Biochemist: The target is the FAD assembly factor SdhE: MTEPAETRLKRLRMRSMRRGIKEMDILLMRFSEARLATLTPAELDLYEVLLEENDQDLYQWVTGQTDPPEHLAPLIAQVRAVSTG

The starting antibody Fv is: VH: EVKLEESGGGLVQPGGSMKLSCVASGFTSRILILNWVRQSPEKGLDWVAEIGSLGGSAVTHYAESVKGRFTISRDDSKNSVYLQMNNLRPEDTGIYYCTPLKNDKYYWGQGTLVTVSA VL: DVVMTQTPLSLPVSLGDQASISCRSSQSLLDSYSSNYLHWFLQKPGQSPKLLIYKVSNRASGVPERFSGSGSGTDFTLKISRVEAEDLGVYFCSQDDLYSMTFGGGTKLEIK

Co-folded model of the target and the binder:
């Protein structure tokens, strides 16, 4: 059964704000506020994959300490653009 | 190691203005969240303002007691955070600390004293 | 605003005693947003505060095992199993919500 689009967005917004460290709460909340409603279905699928990642890994990718996995790199670049400029 | 150097404090009359600076070094990656916290004998520790890591588009939050009078800003090219304080009041007197957050750990500098007195 | 209340305000001890400091929040820190972001700091005489315990029970780097934190919701405790002279000072609790911090009023740990 397919989840309604609005319900999906609410769920993903909640997961964005409930991370394990405050820095990631803020980063993903800002990204979700700016971009979540405008992501394509394919991008939303990828965002769900991103949200399953470990917070320390996400932090390192967003801040540029390490390179993200190739399949997440485009979405990580969007998160960085919203959060760093 | 991590070093934080606050500066810009001093004596100022009520209604005056002052700009504080904090230079942060020794972190292995960009500091995403920085705060100003102040301490006085009367109020103890009192959070003042926060600025997020979000590049040139800073996310800022202020304690209600300073909203409209204080402005926090940052310059990542200089590893610096600033606090512009306007319309200062005697109750703003205290030691002002720069307190970056990294991996859920708060760091504290030595502080810079602000005295608001006639 | 979350109000953090610490007790006692002053805690006189003998060296080697166990010490216990309480911090109570006016609102539960377990809601979907706060995730128990409760921290403890020690300010030794003449120094700035330094992190002791973060997120209820995690010791900061270099903090001895005699320090432990516990609690959830509204009631939190810092314990020192055997007080040493270097532990004297003022202890503060704090909580973060997503965009702000609030602090307890402090507990002065001092020699009897």
């Amino acid at each position: 059964m397919t989840e309604p689009a609005e319900t999906r967005l609410k769920r993903l917004r909640m997961r964005s704000m409930r991370r394990g460290i405050k820095e990631m709460d803020i980063l993903l909340m800002r990204f979700s506020e700016a971009r979540l409603a405008t992501l394509t279905p394919a991008e939303l699928d990828l965002y769900e994959v991103l949200l399953e990642e470990n917070d320390q890994d996400l932090y390192q990718w967003v801040t540029g300490q390490t390179d993200p996995p190739e399949h997440l790199a485009p979405l990580i670049a969007q998160v960085r653009a919203v959060s760093t400029g | 190691e991590v070093k934080l150097e606050e500066s810009g404090g001093g004596l100022v009359q009520p209604g005056g203005s002052m700009k504080l600076s904090c230079v942060a070094s020794g972190f292995t990656s960009r500091i995403l969240i920085l705060n100003w916290v102040r301490q006085s004998p009367e109020k103890g520790l009192d959070w003042v303002a926060e600025i997020g890591s979000l590049g040139g588009s800073a996310v800022t939050h202020y304690a209600e007691s300073v909203k409209g009078r204080f402005t926090i800003s940052r310059d990542d090219s200089k590893n610096s955070v600033y606090l512009q304080m306007n319309n200062l009041r005697p109750e703003d007197t205290g030691i002002y600390y720069c307190t970056p957050l990294k991996n859920d750990k708060y760091y504290w500098g030595q502080g810079t004293l602000v005295t608001v007195s006639a | 605003d979350v109000v953090m209340t610490q007790t006692p305000l002053s805690l006189p001890v003998s060296l080697g005693d166990q010490a216990s400091i309480s911090c109570r929040s006016s609102q539960s820190l377990l809601d979907s947003y706060s995730s128990n972001y409760l921290h403890w700091f020690l300010q030794k005489p003449g120094q700035s505060p330094k992190l002791l315990i973060y997120k209820v029970s995690n010791r900061a780097s270099g903090v001895p095992e005699r320090f432990s934190g516990s609690g959830s919701g509204t009631d939190f405790t810092l314990k020192i199993s055997r007080v040493e002279a270097e532990d004297l000072g003022v202890y503060f609790c704090s909580q973060d919500d997503l965009y702000s911090m609030t602090f307890g009023g402090g507990t002065k740990l001092e020699i009897k």

Structural biologist: All structures and binding changes here are computational predictions, not experimental observations.

Biochemist: Numbering each chain sequentially, with H: and L: for the antibody's heavy and light chains and no prefix for SdhE, what does H:D104K in CDR-H3 do?

Structural biologist: The starting antibody has no reliable pose, so the aspartate's contacts are unknown. Reversing its charge is predicted to diminish binding.

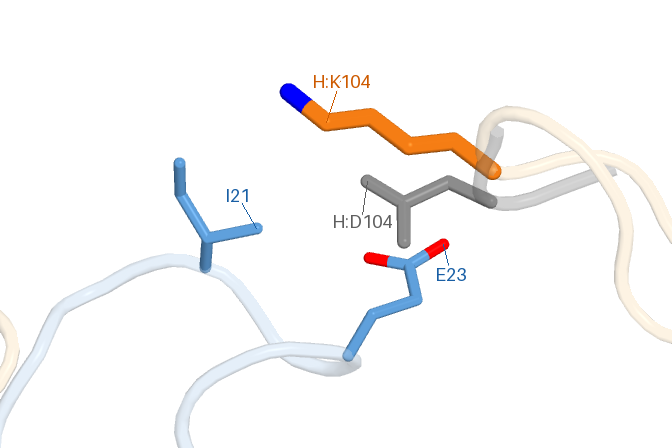
H:D104K near target I21 and E23, with the old binder overlaid on the new pose, the old side chain gray, the new orange and target residues blue. Only one of the repeated predictions is pictured each time, with dashes for its possible hydrogen bonds; some don't hold up in repeat predictions, and the text doesn't count them.

Biochemist: What about H:G55Y in CDR-H2 with L:D96W in CDR-L3?

Structural biologist: Adding these two aromatics is predicted to diminish binding. The pose remains uncertain, so contacts cannot explain why.

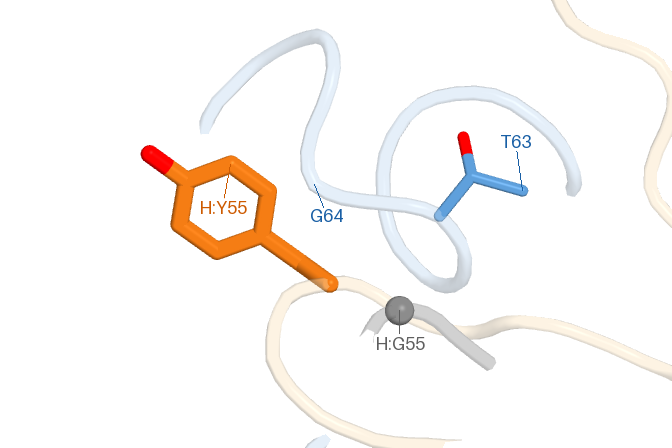
H:G55Y near target T63 and G64, with the old binder overlaid.

Biochemist: And H:E50L and H:L54R in CDR-H2, plus H:L101K and H:N103D in CDR-H3?

Structural biologist: All four alter charge, and together they diminish predicted binding, again without a trustworthy pose.

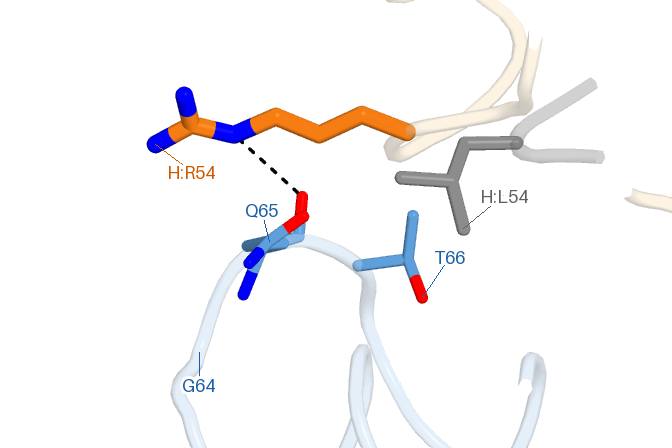
H:L54R near target G64, Q65 and T66, with the old binder overlaid.

Biochemist: Suppose H:L32G and H:I33V in CDR-H1 accompany H:L101Y and H:K102L.

Structural biologist: That variant is expected to diminish binding. Its placement is unresolved, and no single substitution can be blamed.

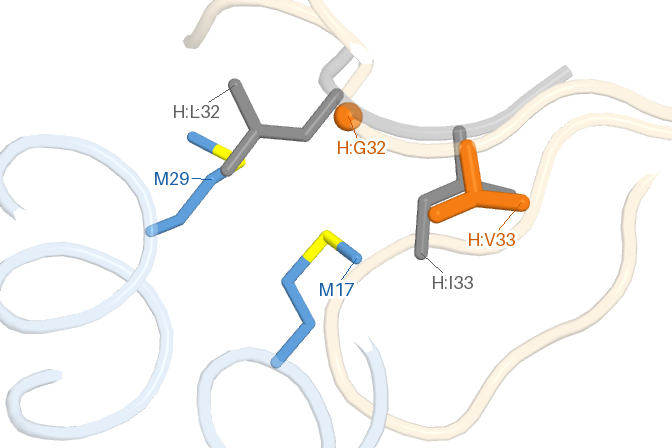
H:L32G and H:I33V near target M17 and M29, with the old binder overlaid.

Biochemist: How does H:R30S in CDR-H1 fare?

Structural biologist: Removing the long, positive side chain leaves predicted binding about the same and the pose unsettled. It is not kept.

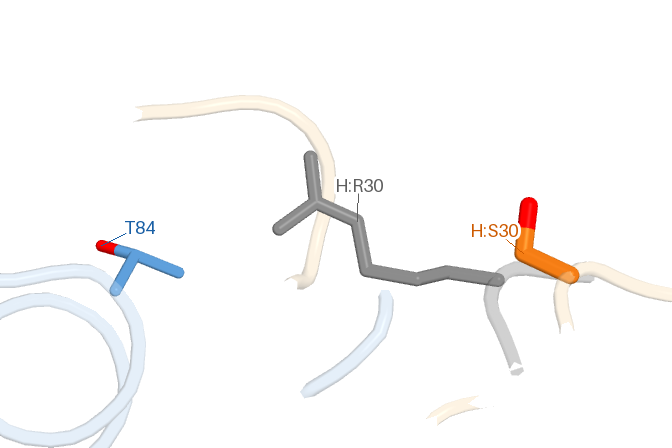
H:R30S near target T84.

Biochemist: And H:S53K in CDR-H2 with L:D97R in CDR-L3?

Structural biologist: This more positive variant is predicted to diminish binding, with no dependable contacts to interpret.

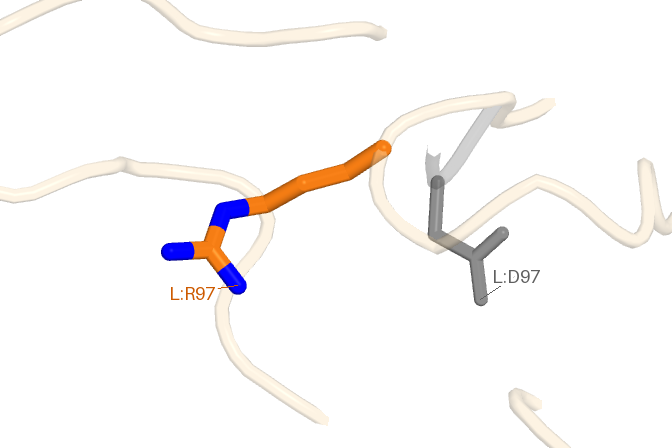
L:D97R with the old binder overlaid and no target residue close enough to draw.

Biochemist: What of H:S29P in CDR-H1 with H:D104N?

Structural biologist: Predicted binding hardly moves, and the pose stays uncertain. The parent sequence is still the starting one.

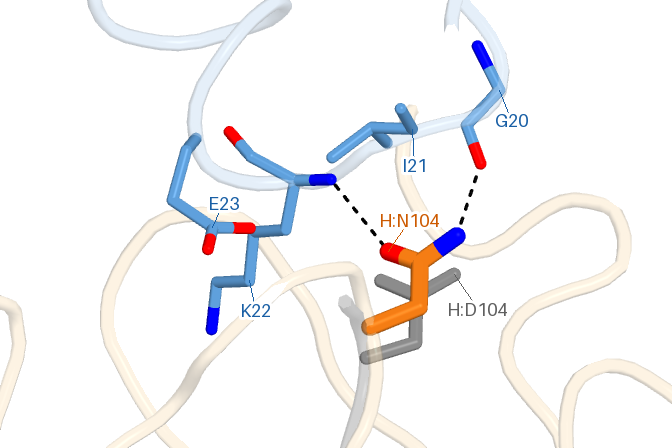
H:D104N near target G20, I21, K22 and E23.

Biochemist: What happens with H:G52F in CDR-H2?

Structural biologist: The glycine has no assignable contacts. Replacing it is predicted to boost binding greatly, and this becomes the parent sequence. The antibody now adopts a well-defined pose, with H:F52 against the target's helical I26 and L27. The ring probably supplies a hydrophobic anchor that glycine, lacking a side chain, cannot.

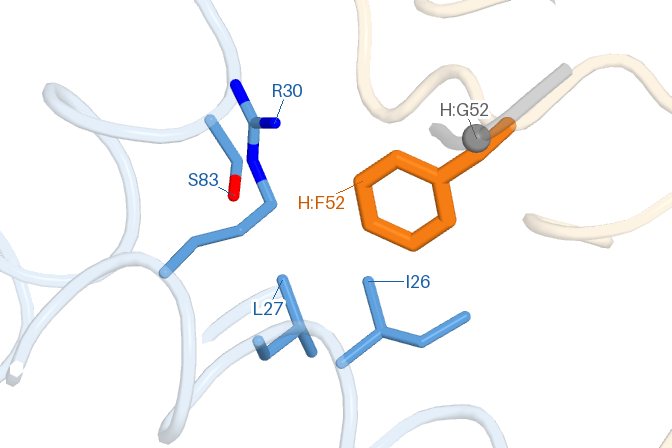
H:G52F near target I26, L27, R30 and S83.

Biochemist: How about H:L32E, H:L54N and H:S57N, with L:Y37L in CDR-L1?

Structural biologist: In the parent sequence, H:L32 rests against E23, L27, Y59 and T63, and H:L54 against T63, R80 and T84. H:S57 grazes the target's C-terminus, while L:Y37 contacts G20 and hydrogen-bonds to D25. The combination is predicted to diminish binding sharply. The defined pose is lost, plausibly because two nonpolar contacts turn polar and a hydrogen-bonding group disappears, though their shares cannot be separated.

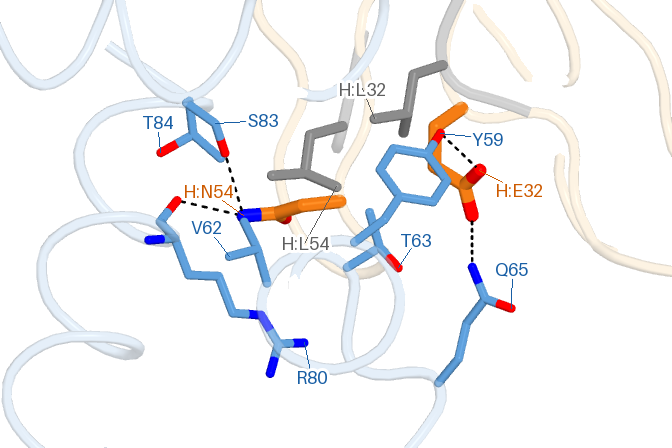
H:L54N and H:L32E near target Y59, T63, R80 and T84.

Biochemist: And H:L32N alone?

Structural biologist: Giving up that leucine's packing with E23, L27, Y59 and T63 is predicted to diminish binding. Asparagine still touches T63 and hydrogen-bonds to Y59, but the pose shifts. H:E50 switches its salt bridge from K22 to target R30, and H:R30 loses its backbone hydrogen bond to Y59. Leucine's nonpolar bulk seems to hold the surrounding interface in register.

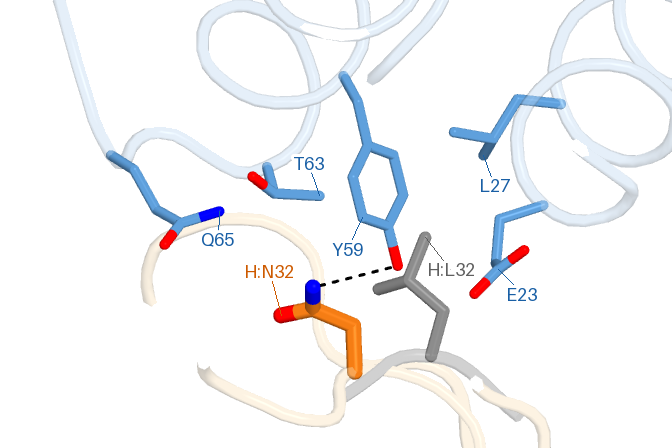
H:L32N near target E23, L27, Y59 and T63.

Biochemist: What do H:L101E and H:D104N do together?

Structural biologist: H:L101 lies against K22, and H:D104 only brushes G20 and I21. The pair is predicted to boost binding, and both enter the parent sequence. H:E101 keeps the packing and adds a salt bridge to K22, while H:N104 hydrogen-bonds to the G20 backbone. Elsewhere, L:K55 gains a hydrogen bond to the R19 backbone and L:S32 loses one to R18. Pairing the lysine's charge is a likely contributor, but this variant isolates neither substitution.

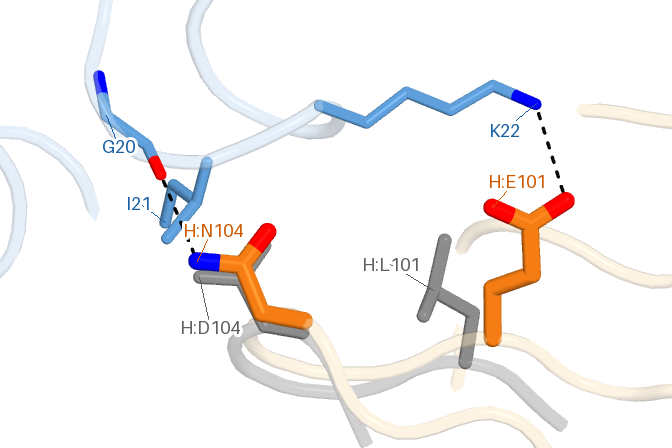
H:L101E and H:D104N near target G20, I21 and K22.

Biochemist: And H:Y106L, further along CDR-H3?

Structural biologist: The tyrosine makes no lasting target contact, and predicted binding is essentially unchanged. Leucine makes none either, which probably explains the indifference. Tyrosine stays.

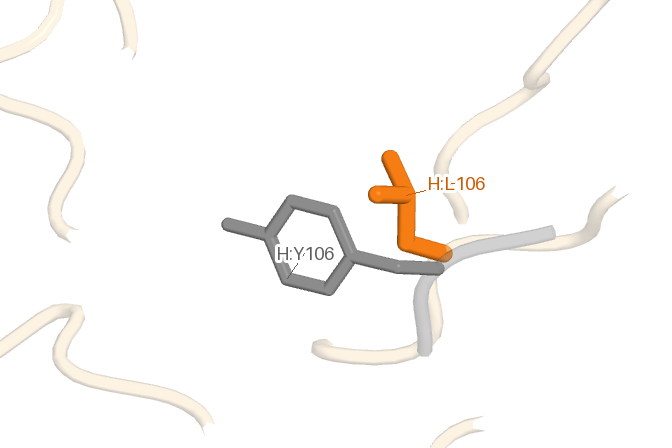
H:Y106L, with no target residue close enough to draw.

Biochemist: What does H:E101W do?

Structural biologist: The glutamate both packs and pairs charges with K22. Tryptophan is predicted to diminish binding. It retains the packing without the salt bridge, suggesting that charge matters more than bulk here.

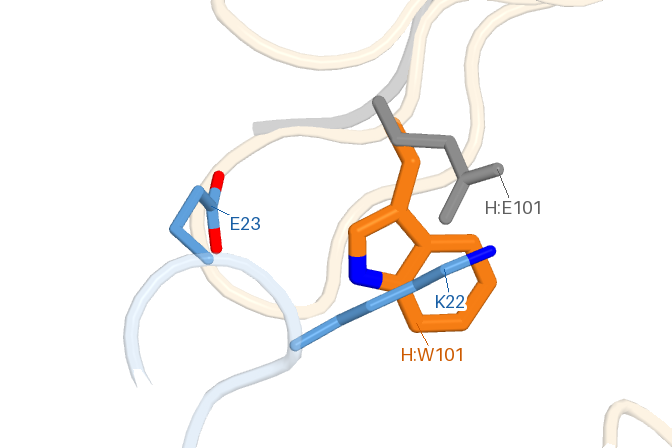
H:E101W near target K22 and E23.

Biochemist: How does L:Y33W in CDR-L1 compare?

Structural biologist: The tyrosine skims M14 and R18. Computed binding stays about level, so the substitution is dropped. Tryptophan settles against M17, apparently to little net benefit.

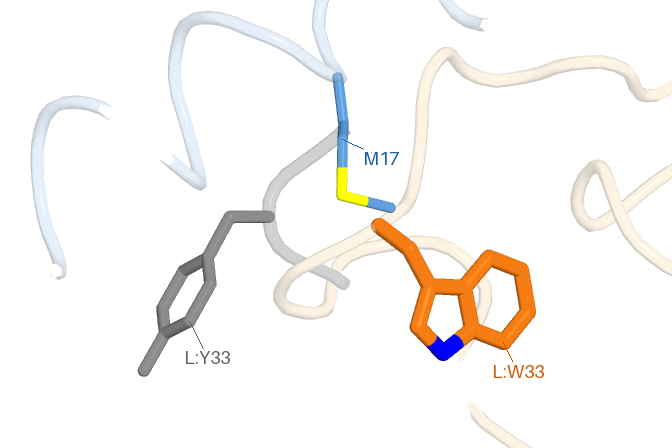
L:Y33W near target M17, with the old binder overlaid.

Biochemist: And L:D31L in the same loop?

Structural biologist: The aspartate has no steady partner on SdhE, and the substitution is predicted to be neutral. Leucine finds no partner either and is not retained.

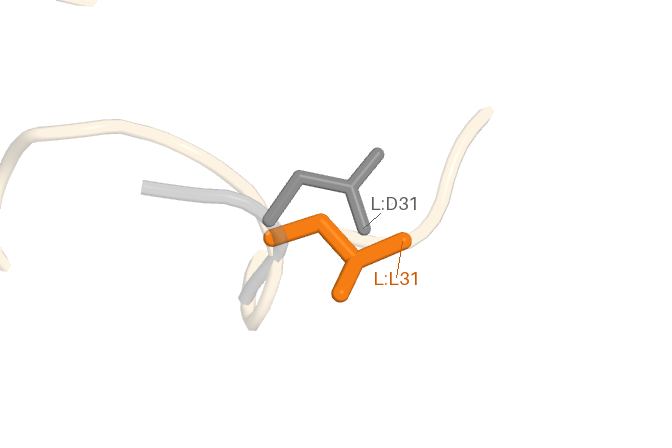
L:D31L, with no target residue close enough to draw.

Biochemist: What about H:G55V with H:K102L?

Structural biologist: H:G55 lightly touches S83 and T84, as H:K102 does E23 and Y59. Predicted binding is much the same, so the parent sequence stands. Leucine packs against Y59 while valine remains peripheral. Contacts lost between H:I33 and I26 and between L:L98 and D25 may offset that gain.

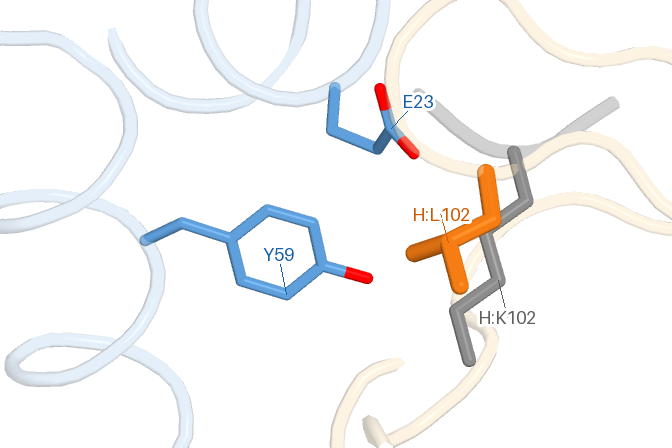
H:K102L near target E23 and Y59.

Biochemist: And H:K102L with H:N103K, plus L:Y99W and L:S100T in CDR-L3?

Structural biologist: H:K102 has those same light contacts, and H:N103 hydrogen-bonds to Q56 and, through its backbone, to E23. L:Y99 just reaches M29 and E33, while L:S100 has no stable contact. This variant is predicted to boost binding, and all four substitutions are carried forward.

H:L102 meets Y59, and H:K103 keeps both hydrogen bonds while lying against I21, Q56 and Y59. L:W99 covers I26 and M29, whereas L:T100 stays unengaged. Broader packing in both CDR3 loops probably helps, although no one substitution can take the credit.

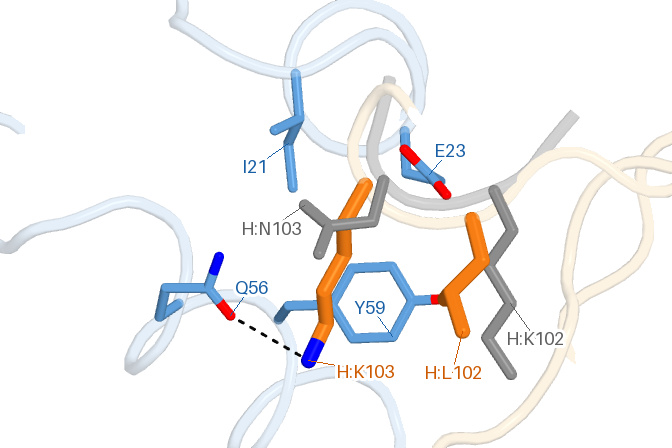
H:N103K and H:K102L near target I21, E23, Q56 and Y59.

Biochemist: What comes of H:R30N, H:G55V, L:Y37L and L:W99Y?

Structural biologist: H:R30 contacts T63 and bonds to Y59 through its backbone, and H:G55 grazes S83 and T84. L:Y37 packs with K22 and D25, hydrogen-bonding to both, and L:W99 spans I26 and M29. The set is predicted to diminish binding. Valine gains packing with T84, but H:N30 keeps only the backbone bond, L:L37 disengages, and L:Y99 loses I26. Leucine cannot replace tyrosine's hydrogen bonds, which is one plausible cause among several.

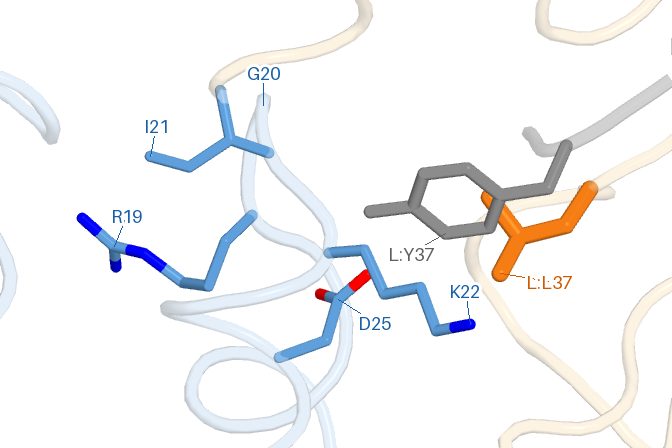
L:Y37L near target R19, G20, I21, K22 and D25.

Biochemist: Which design is best overall?

Structural biologist: The one carrying H:G52F, H:L101E, H:K102L, H:N103K, H:D104N, L:Y99W and L:S100T. It has a confidently modelled interface and is predicted to boost binding greatly over the start.

Its sequence is: VH: EVKLEESGGGLVQPGGSMKLSCVASGFTSRILILNWVRQSPEKGLDWVAEIFSLGGSAVTHYAESVKGRFTISRDDSKNSVYLQMNNLRPEDTGIYYCTPELKNKYYWGQGTLVTVSA VL: DVVMTQTPLSLPVSLGDQASISCRSSQSLLDSYSSNYLHWFLQKPGQSPKLLIYKVSNRASGVPERFSGSGSGTDFTLKISRVEAEDLGVYFCSQDDLWTMTFGGGTKLEIK

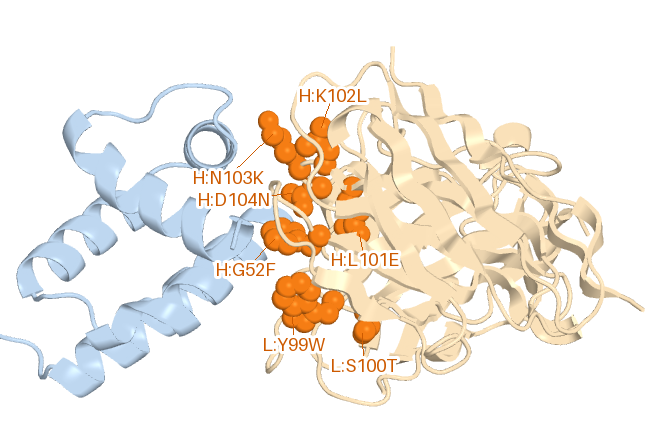
The final complex, with the target pale blue, the binder pale orange and side chains that differ from the start as orange spheres.

Biochemist: What does SdhE want from a binder?

Structural biologist: The predictions favor hydrophobic anchors beside an acidic cluster. Single substitutions give the clearest support to phenylalanine at H:52 against I26 and L27, leucine at H:32 against Y59 and T63, and glutamate at H:101, which joins H:E50 and L:D96 in salt bridges to K22.

Evidence from combined substitutions is less direct. It favors leucine at H:54 against T63 and the C-terminal helix, leucine at H:102 and lysine at H:103 along Y59, and tryptophan at L:99 over I26 and M29. It also favors hydrogen bonds from asparagine at H:104 to the G20 backbone, and from tyrosine at L:37 to D25 and the K22 backbone.

The predictions argue against a polar residue at H:32, trading the H:101 charge for bulk and, less certainly, leucine at L:37. They show no gain from leucine at H:106 or L:31, which lack steady contact with the target.